# Mutating a nanobody against a clostridial thioesterase domain-containing protein

The target was a thioesterase domain-containing protein from Clostridia: MKKKGVLPLLNPTFKECSFEKKELTLAFKVMDWELNPEGGLHGGMIVSGFDITFGLLCHYFSQPNMVCTVNLSTTFIQPVLPSDTVEYHARIISQGKNVVAMTGEAQLKRGNILAATASTTFMILNKILEIPNKNDSLVKI

The starting nanobody, numbered sequentially along its chain, was: QVQLVESGGGLVQAGGSLRLSCAASGFTLTILLNAWYRQAPGKEREWVAAILVGNGSTKYADSVKGRFTISRDNAKNTVYLQMNSLKPEDTAVYYCYVYSVGRYWGQGTQVTVSA

In silico complex, binder last:
Amino acid sequence: MKKKGVLPLLNPTFKECSFEKKELTLAFKVMDWELNPEGGLHGGMIVSGFDITFGLLCHYFSQPNMVCTVNLSTTFIQPVLPSDTVEYHARIISQGKNVVAMTGEAQLKRGNILAATASTTFMILNKILEIPNKNDSLVKI
Amino acid sequence: QVQLVESGGGLVQAGGSLRLSCAASGFTLTILLNAWYRQAPGKEREWVAAILVGNGSTKYADSVKGRFTISRDNAKNTVYLQMNSLKPEDTAVYYCYVYSVGRYWGQGTQVTVSA
């Protein structure tokens, strides 16, 4: 089955989570196609790693509602090399009725190398998670 | 990489029971939703049951309500489908579905209910 979107190409690996602390860590290996002309991980790919990690964390605590990114601010600190694995740590810092604020850090598996930081706001939507049924029909969960 | 492995299928007489299992590897605690689908010969794949991991709520297709129960063991990262009062029309390949970082399907397990 052909997978759609950026997630199959990025192939994230679950690292850890804490329900009590509302934290999630995903690990992404740097892929050759993600490199900028200078040979480092493209900054936009780091932003994508954050957005995927924040999105999963936010969605988990907002079920059955769908969520969407409102704002994502990233500060790039250290270059990421082709041999690196980037661990995206995400944490919910405030969860309101309609809005979730989160912060995160991108750290290199090579040690305590901080590659980037991020902060984000997500919105909890009225739309409920839907999954496929026969043909084009959907099931609201 | 993510793998889904279904088990527990087989041949059973009408009125009997089977318990399907789906073990997931490559992700453990970030699954948002588990579901079961089935596909009978010559028919389209159809949804059977779902469970939300975050709050534990469940939902069933009308054709299986009261007979099938979806459940999940978070420690084993395994989802189950308990199928009771089986009918010949329940004969199908049953597929595990995971909604997590992406959408994932298992390879299927055959369930055959003889009259």
């Amino acid at each position: 089955m052909k997978k759609k979107g950026v997630l199959p190409l990025l192939n994230p690996t679950f690292k850890e989570c804490s329900f009590e602390k509302k934290e999630l860590t995903l690990a992404f290996k740097v892929m050759d196609w993600e490199l900028n002309p200078e040979g480092g991980l493209h900054g936009g790919m780091i932003v994508s790693g954050f957005d995927i990690t924040f999105g999963l964390l936010c969605h988990y605590f907002s079920q059955p509602n769908m969520v969407c990114t409102v704002n994502l601010s990233t500060t790039f600190i250290q270059p990421v090399l082709p041999s690196d694995t980037v661990e995206y740590h995400a944490r919910i810092i405030s969860q309101g009725k309609n809005v979730v604020a989160m912060t995160g850090e991108a750290q290199l598996k090579r040690g305590n190398i901080l590659a980037a930081t991020a902060s984000t706001t997500f919105m909890i939507l009225n739309k409920i998670l839907e999954i496929p049924n026969k043909n084009d029909s959907l099931v609201k969960i | 990489q993510v793998q889904l492995v279904e088990s527990g299928g087989g041949l059973v007489q009408a009125g009997g029971s089977l318990r399907l299992s789906c073990a997931a590897s490559g992700f453990t605690l970030t699954i948002l939703l588990n579901a079961w689908y089935r596909q009978a010969p010559g028919k389209e794949r159809e949804w059977v049951a779902a469970i939300l991991v975050g709050n534990g709520s469940t939902k069933y297709a009308d054709s299986v309500k009261g007979r099938f129960t979806i459940s999940r063991d978070n420690a084993k990262n395994t989802v189950y489908l308990q199928m009771n009062s089986l009918k010949p029309e329940d004969t199908a390949v049953y597929y595990c579905y995971v909604y997590s970082v992406g959408r994932y399907w298992g390879q299927g397990t055959q369930v055959t209910v003889s009259a």

All structures and binding outcomes here were computed, not measured.

## Trial 1: T28->L and L33->Y

The CDR1 mutations T28->L and L33->Y made predicted binding far weaker, so the starting design remained the baseline. T28 had rested against target F14, and L33 against target L129, I131 and I141. The variant could not be placed reliably. Tyrosine may have been too bulky for that aliphatic cluster, though neither mutation was tested alone.

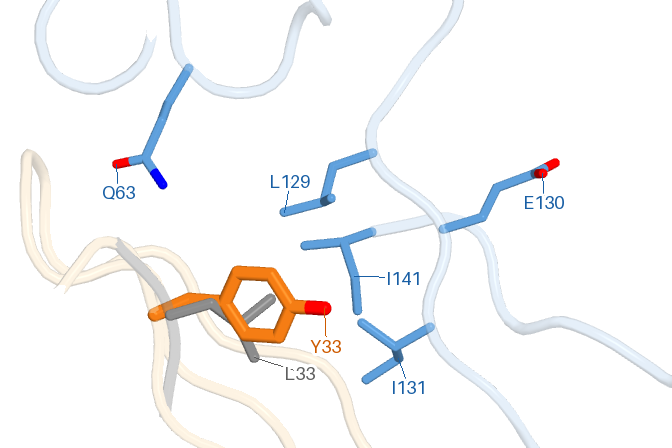
L33->Y near target L129, I131 and I141, with the old side chain gray, the new one orange and target residues blue. These views use one predicted model apiece and draw its polar contacts as dashes; some don't hold up in repeat predictions, and the text doesn't count them.

## Trial 2: L29->S and V53->T

With L29->S in CDR1 and V53->T in CDR2, the design ranked worse than the baseline. L29 had leaned on target F14, and V53 on target Y60. In a changed pose, S29 hydrogen-bonded to the target backbone at P8 and L10, while T53 only grazed target F14. The new polar contacts apparently did not repay the lost hydrophobic ones.

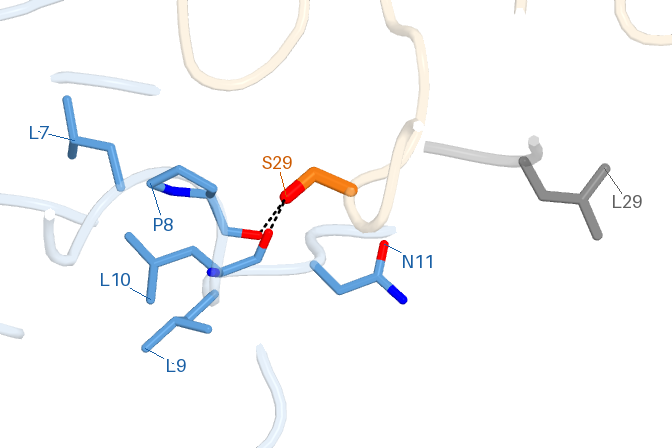
L29->S beside target P8 and L10, with the old binder laid onto the new pose.

## Trial 3: T28->L and Y99->F

Pairing T28->L with Y99->F in CDR3 was predicted to be very harmful. Originally, T28 touched target F14 and Y99 lay against target H59 and L129. Both mutations removed a hydroxyl group, but with no dependable pose, the contacts did not explain so large a loss.

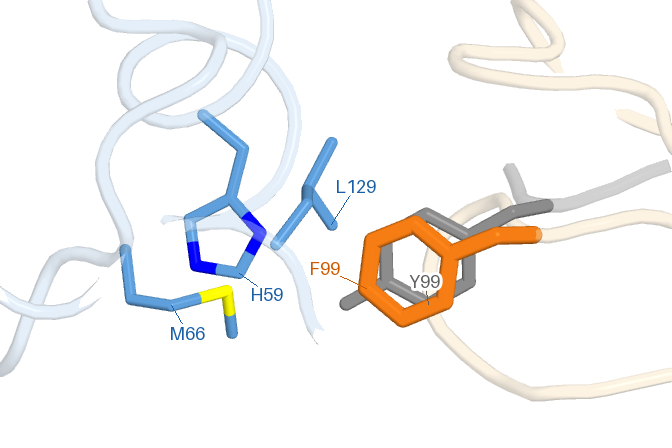
Y99->F with target H59, M66 and L129.

## Trial 4: L29->K and I31->Y

The CDR1 pair L29->K and I31->Y underperformed in silico. The binder shifted, and position 29 traded target F14 for N11. Position 31 stayed peripheral, brushing target Y60 before and F14 afterward. A charged lysine was plausibly a poorer partner than leucine for the nonpolar surface around target F14.

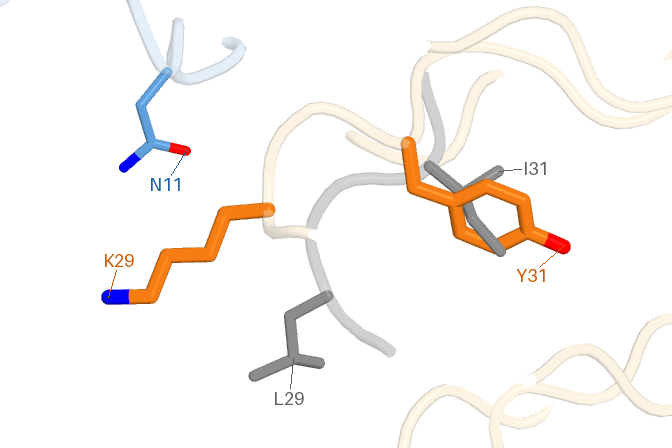
L29->K and I31->Y with target N11, the old binder overlaid on the new pose.

## Trial 5: L33->P and Y97->R

Predicted affinity was far lower after L33->P and Y97->R. L33 had nestled among target L129, I131 and I141, while Y97 in CDR3 lightly touched target I131 and P132. No trustworthy complex emerged. Proline may have distorted the end of CDR1, or arginine may have brought charge too near a hydrophobic patch.

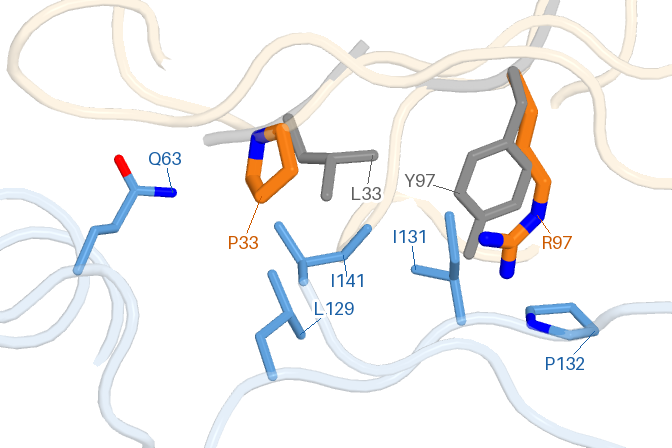
L33->P and Y97->R on the earlier pose, near target L129, I131, P132 and I141.

## Trial 6: L32->Q and A50->R

Combining L32->Q in CDR1 with A50->R in CDR2 ranked far worse. L32 had contacted target L56, H59, Y60 and Q63, with a backbone hydrogen bond to Q63, and A50 had just reached target I131 and I141. The new pose was uncertain. Glutamine probably suited that largely nonpolar site poorly, and arginine may have lacked room.

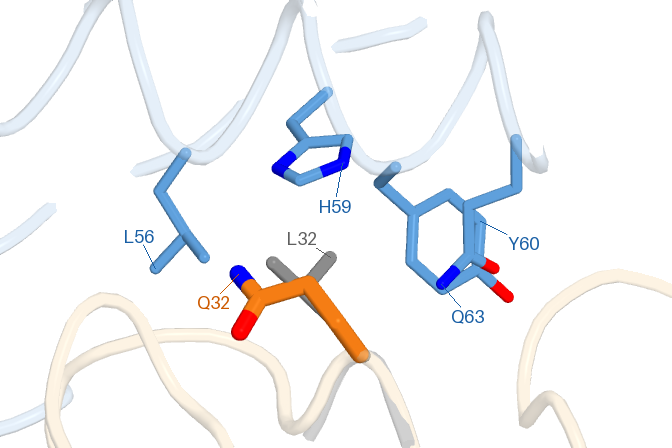
L32->Q on the earlier pose, among target L56, H59, Y60 and Q63.

## Trial 7: L32->A and L52->I

L32->A and L52->I gave much weaker predicted binding. L32 had covered the target helix bearing L56, H59 and Y60, while L52 in CDR2 met target Q63, P64 and I141. Both replacements were nonpolar, yet the variant had no convincing placement, suggesting that size or shape mattered at one or both sites.

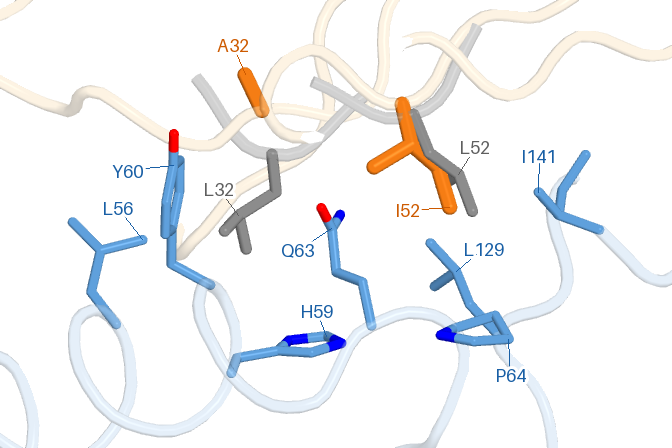
L32->A and L52->I on the earlier pose, with target L56, Y60, P64 and I141.

## Trial 8: L29->E and T30->S

Together, L29->E and T30->S were predicted to be harmful. In the baseline, L29 lay on target F14, and T30 skimmed target F14, L24 and L56. The pose changed: E29 hardly reached target N11, while S30 hydrogen-bonded to that asparagine and the backbone of target P12. As in trial 2, hydrogen bonds seemed a poor exchange for nonpolar contact.

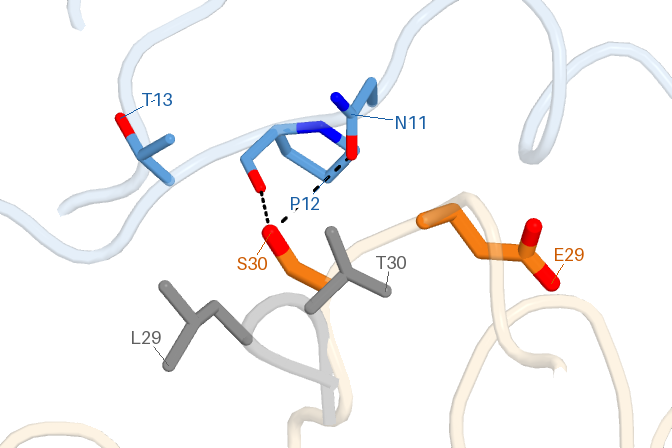
L29->E and T30->S near target N11, P12 and T13, the old binder overlaid on the new pose.

## Trial 9: L29->D and Y104->F

L29->D with Y104->F lowered predicted affinity. L29 had touched target F14, whereas Y104 in CDR3 had no consistent partner. The variant's placement was unresolved, but putting a short, charged aspartate beside an aromatic ring seemed the likelier cause.

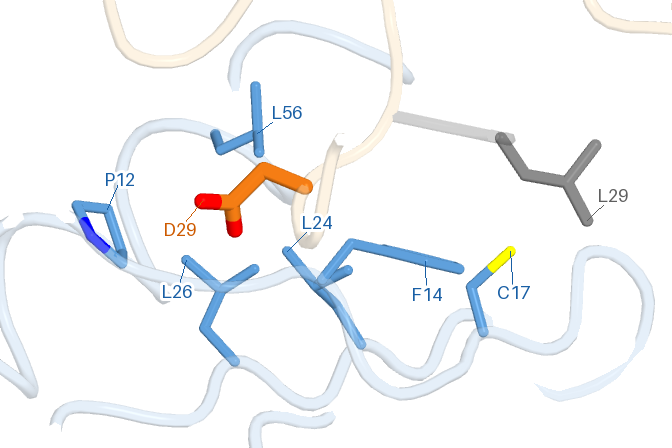
L29->D on the earlier pose, near target P12, F14, L24 and L26.

## Trial 10: V53->L and K59->R

The CDR2 mutations V53->L and K59->R underperformed badly in silico. V53 had sat against target Y60, and binder K59 had hydrogen-bonded to the backbone of target K140. Both swaps preserved the general chemistry, and no reliable pose was available to explain the drop.

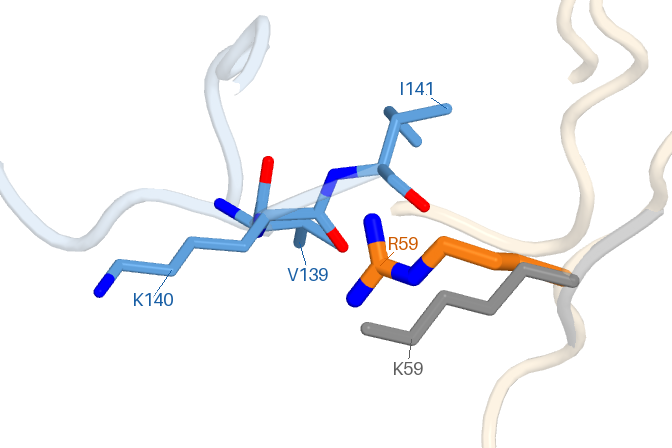
K59->R on the earlier pose, beside target V139, K140 and I141.

## Trial 11: G54->L and V101->A

The design carrying G54->L and V101->A ranked far below the baseline. The backbone of G54 in CDR2 had hydrogen-bonded to target Q63, and V101 in CDR3 had contacted target L7 and L56. No clear binding mode remained. Leucine might have strained a turn suited to glycine, while alanine offered less hydrophobic surface.

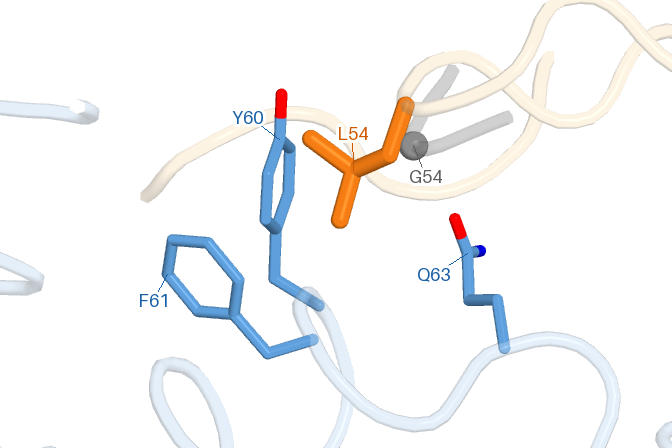
G54->L on the earlier pose, near target Y60, F61 and Q63.

## Trial 12: L29->D and T30->P

Predicted binding weakened sharply with L29->D and T30->P. Both original residues had faced target F14, with T30 only loosely engaged, and the variant could not be positioned with confidence. The loss exceeded that of trial 9, which shared L29->D, hinting that proline further disturbed CDR1.

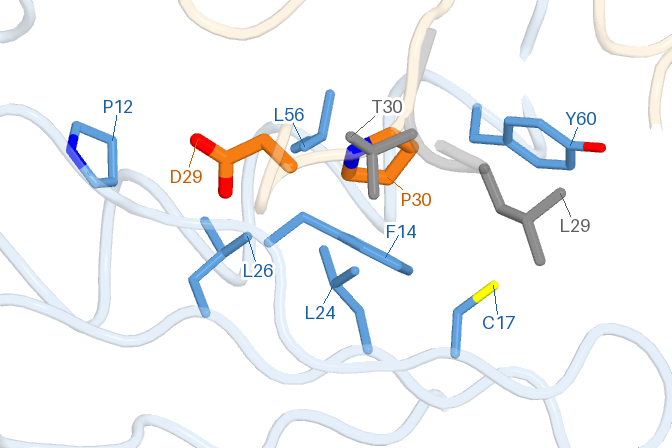
L29->D and T30->P on the earlier pose, with target F14, L24, L56 and Y60.

## Trial 13: F27->M and Y104->S

F27->M and Y104->S ranked worse than the baseline. F27 in CDR1 had made glancing contact with target F14, and Y104 had made none that persisted. In the altered pose, neither replacement engaged the target steadily, so any effect may have come through loop shape.

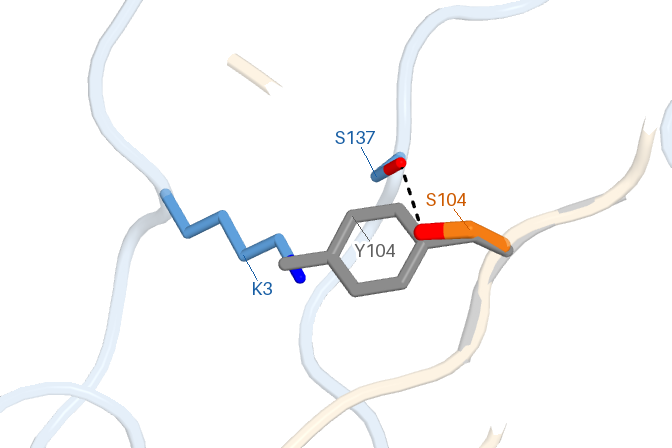
Y104->S with target K3 and S137, the old binder overlaid on the new pose.

## Trial 14: G54->V and Y97->S

G54->V plus Y97->S was predicted to be strongly harmful. G54 had formed its backbone hydrogen bond to target Q63, and Y97 had skirted target I131 and P132. The variant lacked a credible pose. This echoed trial 11 and fit a need for glycine's flexibility, although the accompanying mutations could also have been responsible.

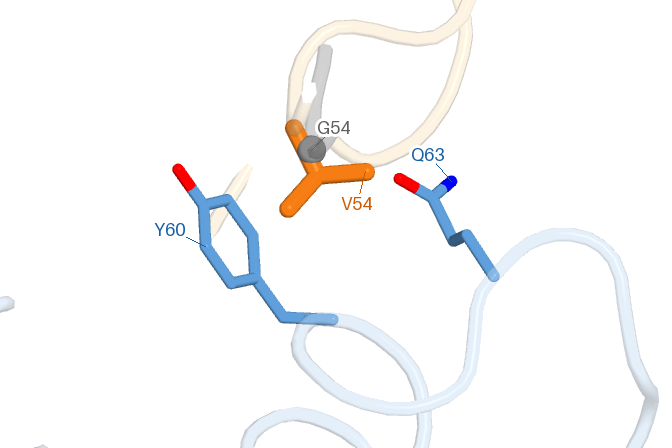
G54->V on the earlier pose, beside target Y60 and Q63.

## Trial 15: L29->Y and Y99->F

With L29->Y and Y99->F, predicted affinity was much lower. L29 had met target F14, and Y99 target H59 and L129, but the new contacts could not be established. Tyrosine may have crowded position 29. Alternatively, the Y99 hydroxyl may have mattered, since trial 3 also removed it.

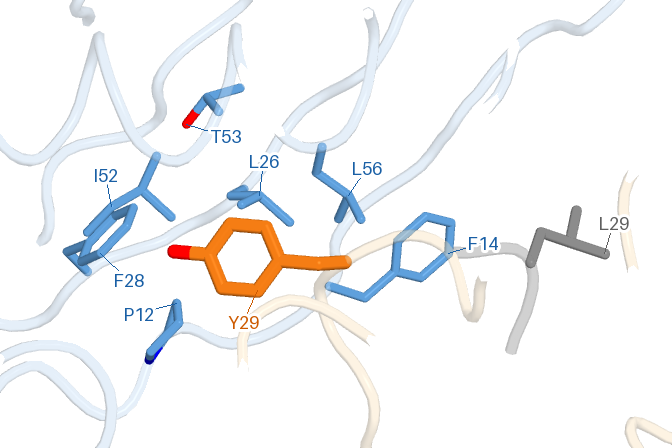
L29->Y on the earlier pose, among target P12, F14, L26 and L56.

## Trial 16: T30->F and V53->H

T30->F and V53->H outperformed the baseline by a wide margin in silico, and both were carried forward. Where T30 had only skimmed the surface, F30 settled against target F14, C17, F19, L24, L56 and Y60. H53 kept valine's contact with target Y60 and added a backbone hydrogen bond to it.

Elsewhere, binder W47, A50 and K59 gained contact with target I141, while L33 lost target L129 and V101 lost target L7. Filling a hydrophobic pocket that threonine had left largely vacant was a plausible source of the gain, but its share could not be separated from that of H53.

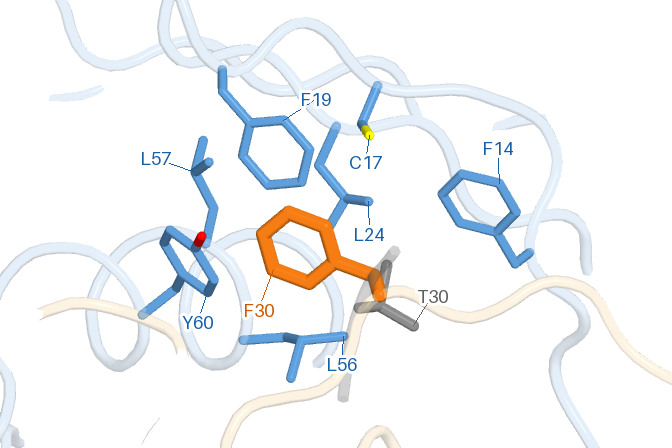
T30->F among target F14, C17, F19, L24, L56 and Y60.

## Trial 17: F30->L and V101->L

F30->L and V101->L made predicted binding stronger than that of the new baseline, and both were kept. L30 gave up target C17 but held on to F14, F19, L24, L56 and Y60. V101 had by then been resting on target P12 and L26, and the longer L101 reached F14 and L56 as well.

Binder F27 also gained contact with target F14, and L29 with target F14 and E16. A smaller residue at 30 and a larger one at 101 may have let CDR1 and CDR3 share the hydrophobic surface more snugly.

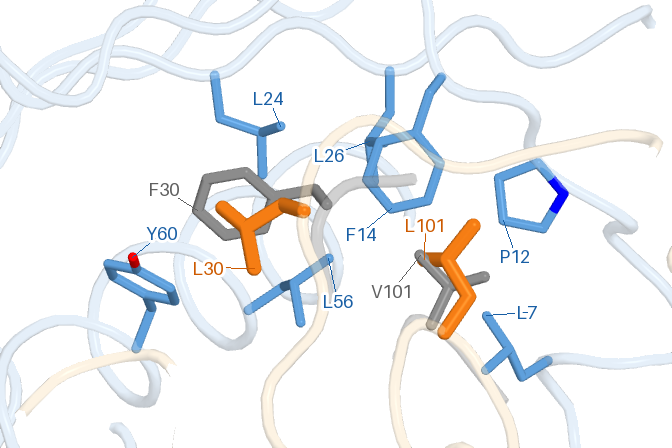
F30->L and V101->L with target P12, F14, L24, L26, L56 and Y60.

## The design with T30->L, V53->H and V101->L

The best design came from trial 17 and differed from the start by T30->L, V53->H and V101->L. It ranked far better than the starting nanobody, and its interface was predicted with confidence.

Its sequence was: QVQLVESGGGLVQAGGSLRLSCAASGFTLLILLNAWYRQAPGKEREWVAAILHGNGSTKYADSVKGRFTISRDNAKNTVYLQMNSLKPEDTAVYYCYVYSLGRYWGQGTQVTVSA

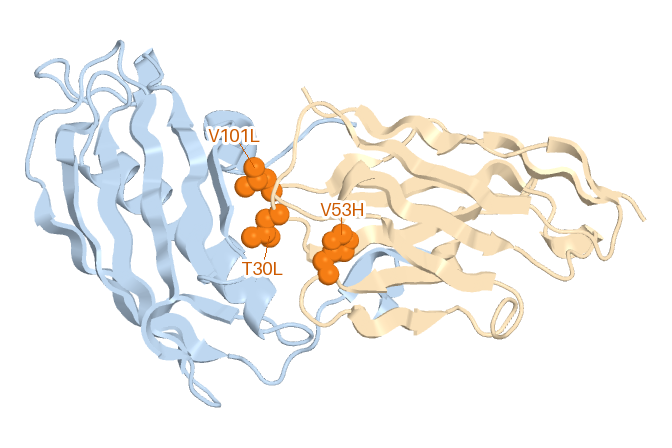
The whole final complex, with the target pale blue, the binder pale orange and the side chains from T30->L, V53->H and V101->L as orange spheres.

## What this target wanted from a binder

The predictions favored hydrophobic coverage of the target surface around F14, L24, L56 and Y60. That meant a substantial nonpolar side chain, leucine or phenylalanine, at binder position 30, supported in the best design by leucines at 29, 32 and 101. Histidine at 53 accompanied the largest gain, lying against target Y60.

A second part of the modelled interface held the target's C-terminal stretch. Binder L33, W47, A50 and L52 gathered around target I141, while Y97 and Y99 met target I131 and L129. Binder Y37, E44, R45 and K59 hydrogen-bonded to the target backbone, and E46 formed a salt bridge with target K134. The framework contacts were never varied.

The predictions disfavored designs with polar, charged or aromatic replacements for L29, prolines in CDR1, smaller or polar residues at 32, or branched side chains at 54. Even conservative swaps at 52, 59 and 99 appeared only in much poorer designs. Because mutations always came in pairs, each single-position preference remained an inference.